Biochemist: Which surface does the nanobody cover on this YgiT-type zinc finger domain protein from Oscillospiraceae?

Target: MGCFFCKGTLKNSFTNHVVNLQNCIIIIKNVPCEECTQCGETFYSDDVAEQLEEIVNKFKKMVRDVAIFDYANMVA

Starting nanobody: QVQLQESGGGLVQAGGSLRLSCAASGSTFGLGITGWYRQAPGKQRELLASISSRGYTNYADSVKDRFTISRDNAKNTVYLQINSLKPEDTAVYYCNSYDPRLGPGRKDYWGQGTQVTVSS

Folding the sequences together gives this model.
């Protein structure tokens, strides 16, 4: 199971997911991902990608400037 | 959302060169994995080159000796240098960018294309 872009080896990692919206920035820290050791691209599982979308949709109308969340706290 | 604009196409004599540009606007995140494609009339769109967000490059065998993809993250732009052009390189050239992290449901962004015409 390798990187679909460059066929390099994937490792488990964490990344910060930053979403810039018209009136705010939402940062979700410590998101689990796979990282390609050759090209550096990161990949979310389908479950993680769906959860990130839900978190952003829930809070996009509530945040005016910047909000920072920890992924694990949002998905407990 | 991300908007892509290709430029740099035009009419050129065989053996000449062009530098195509793909610039992104409407987002502060910049370009993700970005690829250059071309489509000649009556043919399927073909991938020529791609570049990762960290600069790792892939090339189709048909162009790897003549084309070079590069990126300038400060300008949020990806380039395709196309050298030693031949009449068979005549096509509309498109850029595509996407965030690979989002899996199969990801949104791909395409530009409108720039025409490259190579005369003999």

Structural biologist: It covers the target's Phe4 and Phe5, the stretch from Gln38 to Tyr44, and a patch around Asn20. Numbering is sequential along each chain, not an antibody scheme. All structures and binding effects here are computed, not measured. Each mutant is built on and compared with the current lead, initially the starting nanobody.

Biochemist: What does Leu102→Phe do in the binder's CDR3?

Structural biologist: Leu102 rests against target Tyr44. The mutation is expected to enhance affinity, making this the current lead. The ring also reaches target His17 and Ala49, probably burying more surface in this pose.

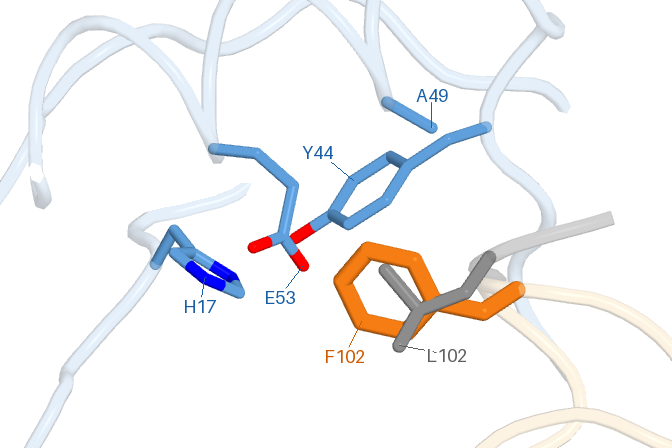
Leu102→Phe near target His17, Tyr44 and Ala49, with the old side chain gray, the new orange and target residues blue. Dashes in these pictures mark polar contacts in a single prediction; the text follows the consensus of the predictions, so the two can differ.

Biochemist: And Arg101→Tyr next door?

Structural biologist: Arg101 touches target Thr42 and hydrogen-bonds to Tyr44. Tyrosine is expected to reduce affinity. No reliable binding arrangement emerges; perhaps a rigid ring cannot reproduce arginine's contacts.

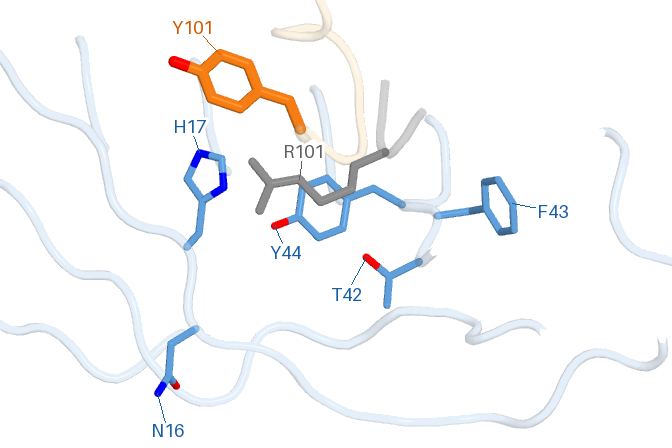
Arg101→Tyr, overlaid on the earlier pose, near target Thr42 and Tyr44.

Biochemist: What about Ile33→Arg + Ser50→Asp + Ser53→Lys?

Structural biologist: Ile33 in CDR1 contacts target Phe5 and Glu41. In CDR2, Ser50 touches Phe5 and Ser53 hydrogen-bonds to Glu41. A large reduction in affinity is expected, with the placement uncertain. Charges beside Phe5 may be costly, but the three effects are inseparable here.

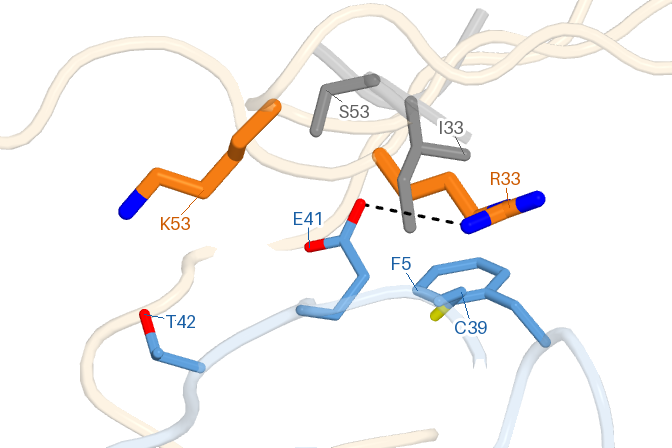
Ile33→Arg and Ser53→Lys near target Phe5 and Glu41.

Biochemist: Pro100→Ala, in CDR3?

Structural biologist: Pro100 lies against target Glu41 and Phe43. Expected affinity is about unchanged, and the current lead stays. Alanine keeps both contacts, so the ring seems dispensable.

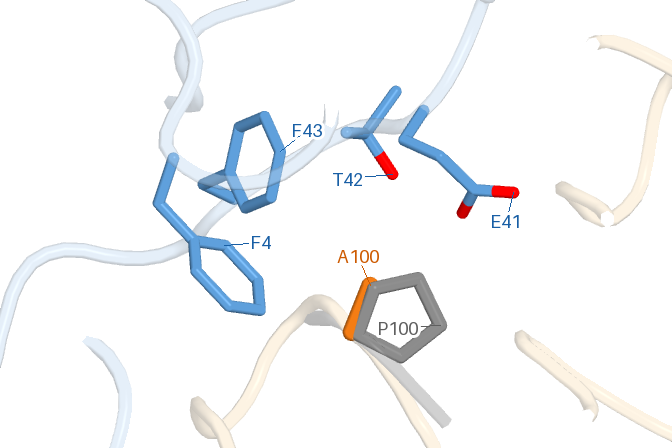
Pro100→Ala near target Glu41 and Phe43.

Biochemist: And Pro100→Val?

Structural biologist: Starting from those same proline contacts, this is expected to reduce affinity. The binder shifts, and valine meets target Tyr44, forming a backbone hydrogen bond. Binder Thr28 and Phe29 gain contacts while CDR2 loses some. The branched side chain may fit the original pose poorly.

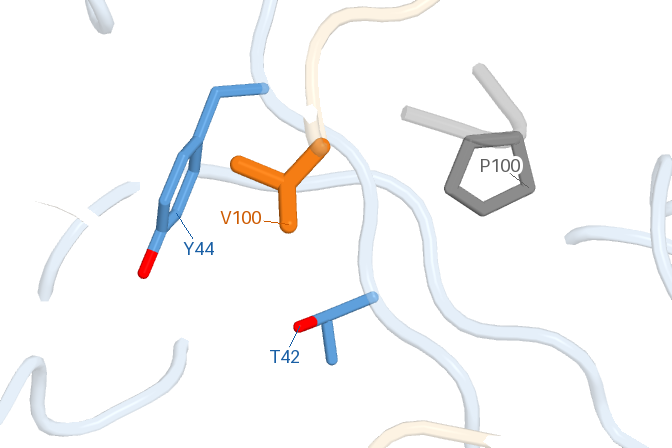
Pro100→Val near target Thr42 and Tyr44, with the old binder overlaid on the new pose.

Biochemist: How does Tyr98→Gly fare?

Structural biologist: Tyr98, in CDR3, leans on target Phe4. Glycine is expected to reduce affinity sharply, and no dependable pose is found. Removing the side chain altogether may loosen the loop's base.

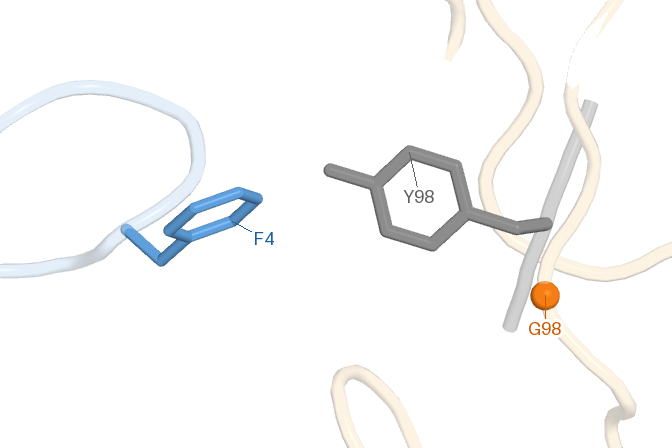
Tyr98→Gly near target Phe4.

Biochemist: What of Arg54→Met + Tyr98→Glu + Gly105→Asp?

Structural biologist: Arg54 in CDR2 touches target Cys39 and Gly40, Tyr98 touches Phe4, and Gly105 in CDR3 has no steady partner. Together the mutations are expected to enhance affinity, and all three enter the current lead.

Met54 and Glu98 only graze the target, while Asp105 meets target Asp46 and hydrogen-bonds to it through the backbone, despite their like charges. The binder shifts: CDR2 loses contacts, and its CDR1 residue Thr28 gains target His17, Glu53 and Val56. The new seating may help, but this mutant cannot assign credit to one mutation.

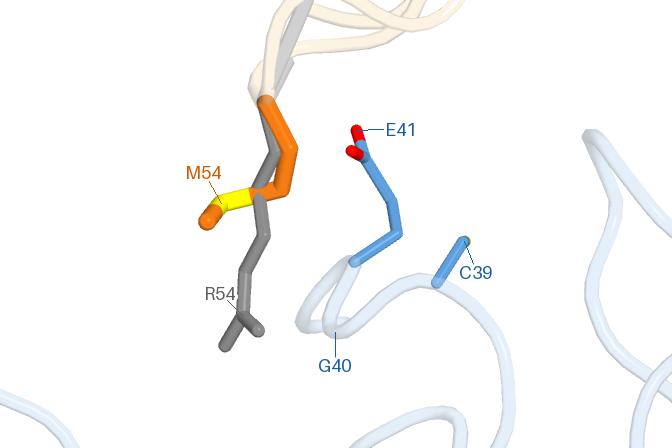
Arg54→Met near target Cys39, Gly40 and Glu41, with the old binder overlaid on the new pose.

Biochemist: Now Phe102→Arg?

Structural biologist: Phe102 now contacts target Met1, Phe43 and Tyr44, with a backbone hydrogen bond to Tyr44. Little change in affinity is expected, so phenylalanine stays. Arginine keeps that bond, reaches target Phe4 and Leu10, and forms a salt bridge with Glu34. Binder Arg101 loses its bridge to target Asp46, possibly offsetting the gains.

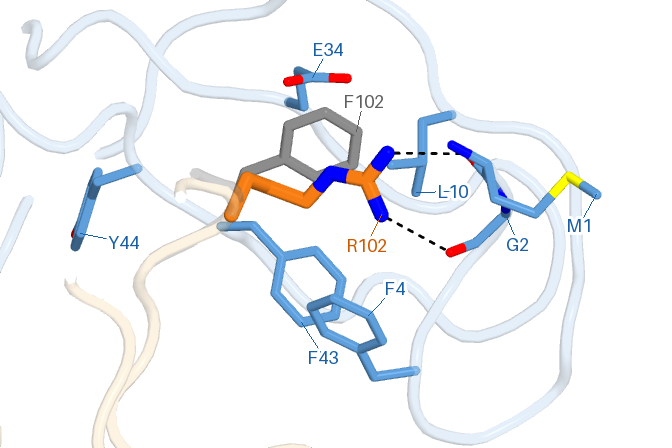
Phe102→Arg near target Met1, Phe4, Leu10, Glu34 and Phe43.

Biochemist: And Phe102→Leu, restoring the original residue?

Structural biologist: The same phenylalanine contacts are at stake. Leucine is expected to enhance affinity and joins the current lead. It nestles among target Phe4, Leu10, Glu34 and Phe43, keeping the Tyr44 bond. Binder Gly103 gains a backbone hydrogen bond to target Asp46, though Arg101 loses its bridge there. The shift has changed this position's surroundings, which apparently now suit a smaller hydrophobic side chain.

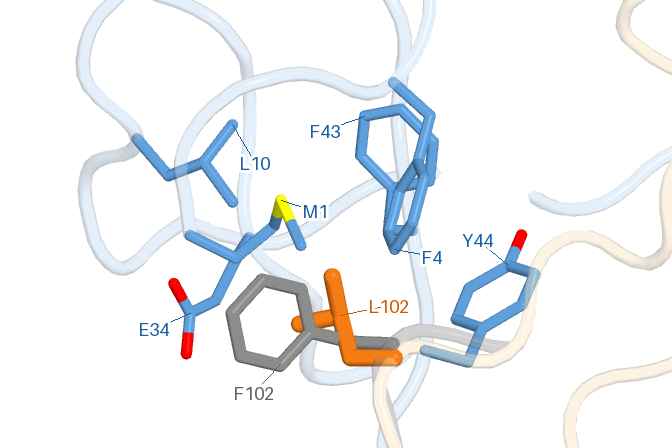
Phe102→Leu near target Phe4, Leu10, Glu34 and Phe43.

Biochemist: What happens with Ile33→His?

Structural biologist: Ile33 now touches target Phe4, Phe5, Glu41 and Phe43. Expected affinity falls steeply. Histidine retains only Phe5, and binder Ser52 and Tyr56 lose their hold on that residue. A flat, polar ring probably fills this aromatic patch poorly.

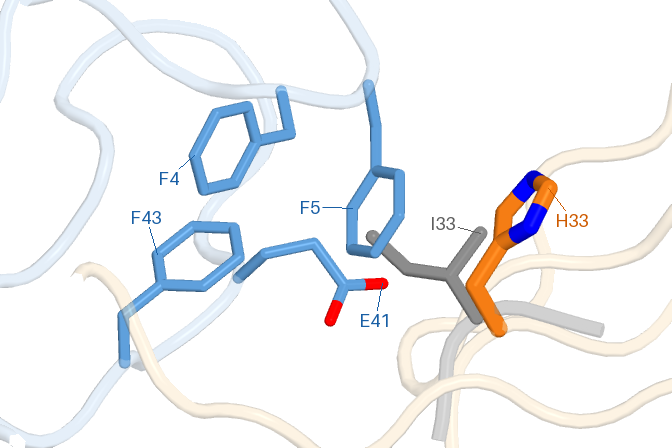
Ile33→His near target Phe4, Phe5, Glu41 and Phe43.

Biochemist: Arg106→Trp, in CDR3?

Structural biologist: Arg106 lies along target Phe4. Tryptophan is expected to reduce affinity greatly. With no trustworthy pose, crowding by the bulky ring is only a guess.

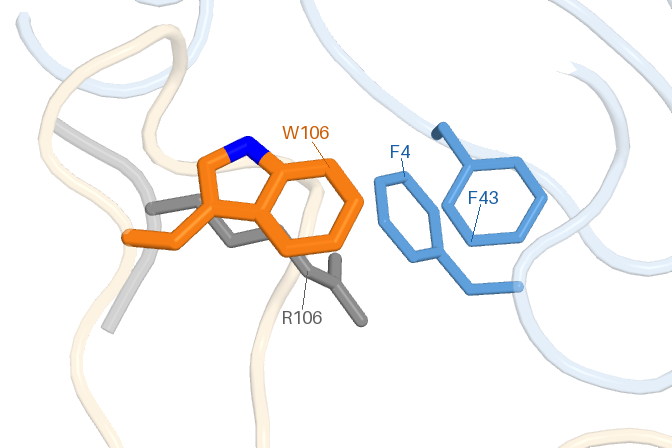
Arg106→Trp, overlaid on the earlier pose, near target Phe4 and Phe43.

Biochemist: What about Ser50→Asp alone?

Structural biologist: Ser50 now just brushes target Phe5. Even so, a large loss of affinity is expected, and the model cannot settle on a placement. A carboxylate beside that ring may shed water without finding a partner.

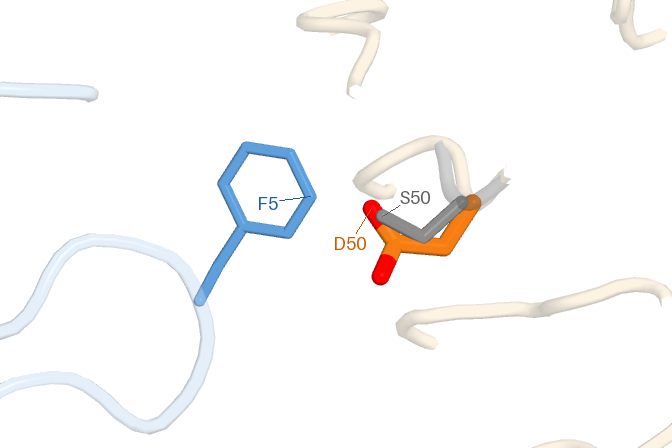
Ser50→Asp, overlaid on the earlier pose, near target Phe5.

Biochemist: And Ser50→Gly + Ser52→Met + Arg101→Asn?

Structural biologist: Both CDR2 serines border target Phe5, while Arg101 now touches Ala49 and forms a salt bridge with Glu53 on the target's helix. The combination is expected to reduce affinity severely, leaving the pose unresolved. Asparagine cannot make that bridge, but either serine mutation could also be responsible.

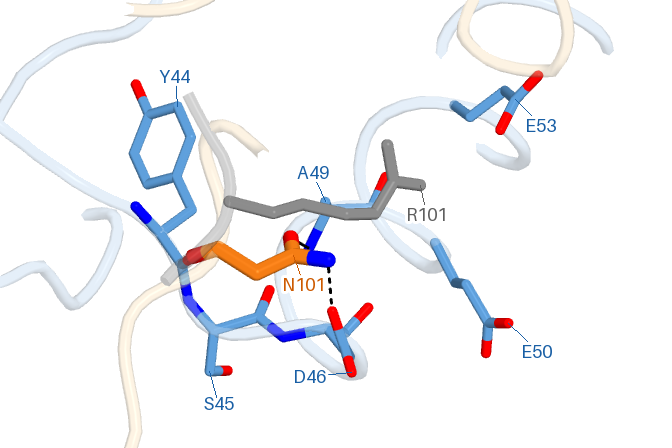
Arg101→Asn near target Ala49 and Glu53.

Biochemist: What does reverting Asp105→Gly do?

Structural biologist: Asp105 sits against target Asp46, like charges close together, and its backbone hydrogen-bonds to that residue. Reversion is expected to reduce affinity, so aspartate stays. Glycine keeps the bond but loses the packing. Aspartate's contact, or its restraint on the loop, may outweigh the repulsion.

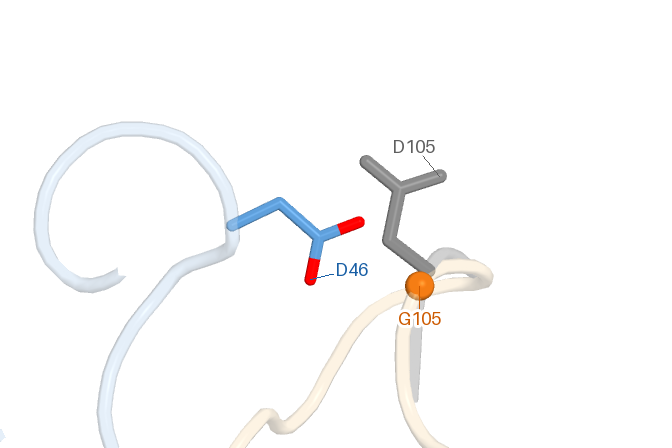
Asp105→Gly near target Asp46.

Biochemist: How about Ile33→Val + Tyr56→Trp + Leu102→Trp?

Structural biologist: Ile33 and Leu102 both touch target Phe4 and Phe43, and Tyr56 in CDR2 covers Phe5 and Cys39. Much lower affinity is expected. Val33 misses Phe4 and Phe43, while Trp56 keeps Phe5 and hydrogen-bonds to the Cys39 backbone. Trp102 adds target Met1 but loses Leu10, and binder Gly103 loses its bond to target Asp46. Underfilling one site and crowding another could both contribute.

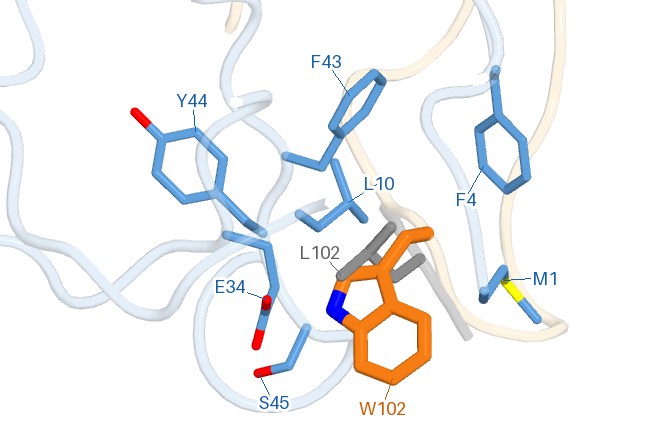
Leu102→Trp near target Met1, Phe4, Leu10, Glu34 and Phe43.

Biochemist: And Thr28→Leu?

Structural biologist: Thr28 touches target Leu52, Glu53 and Val56, and its backbone hydrogen-bonds to His17. Affinity is expected to stay roughly level, so threonine remains. Leucine gains target Asn57 but loses Leu52 and the His17 bond, and binder Phe29 loses target Tyr44. The exchanges may cancel.

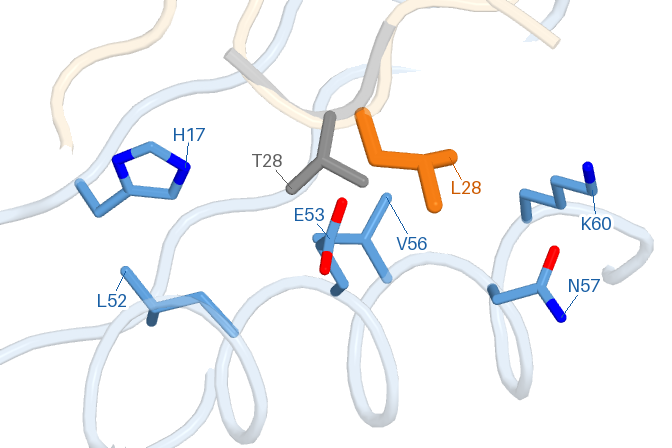
Thr28→Leu near target His17, Leu52, Glu53, Val56 and Asn57.

Biochemist: Which design comes out best overall?

Structural biologist: The one carrying Arg54→Met + Tyr98→Glu + Gly105→Asp, with Leu102 restored. Its interface is confidently modelled, and its expected affinity is far above the starting nanobody's.

Final nanobody: QVQLQESGGGLVQAGGSLRLSCAASGSTFGLGITGWYRQAPGKQRELLASISSMGYTNYADSVKDRFTISRDNAKNTVYLQINSLKPEDTAVYYCNSEDPRLGPDRKDYWGQGTQVTVSS

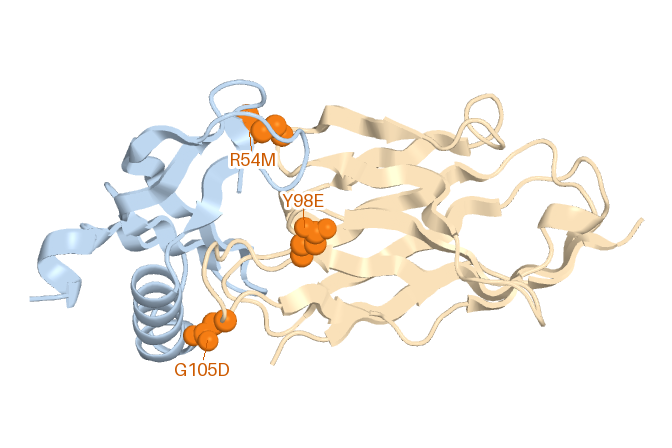
The final complex, target pale blue and binder pale orange, with side chains that differ from the start as orange spheres.

Biochemist: So what does this target want from a binder?

Structural biologist: The predictions favor aliphatic side chains against its Phe4, Phe5 and Phe43: isoleucine at binder position 33 and, in the final pose, leucine at 102. The binder's Pro100 and Leu102 pair with the target's Tyr44 backbone, while its Gly103 and Asp105 hold target Asp46, with aspartate preferred to glycine at 105. Binder Ser53 hydrogen-bonds to target Glu41, Tyr56 covers Phe5, and Thr28, Phe29 and the positively charged Arg101 engage the helix around target Glu53, though these roles rest mainly on modelled contacts.

On the binder, the predictions argue against histidine at 33, aspartate at 50 and tryptophan at 106. Glycine at 98, valine at 100 and tyrosine at 101 are disfavored in the earlier pose. As position 102 shows, such preferences can change when the binder shifts.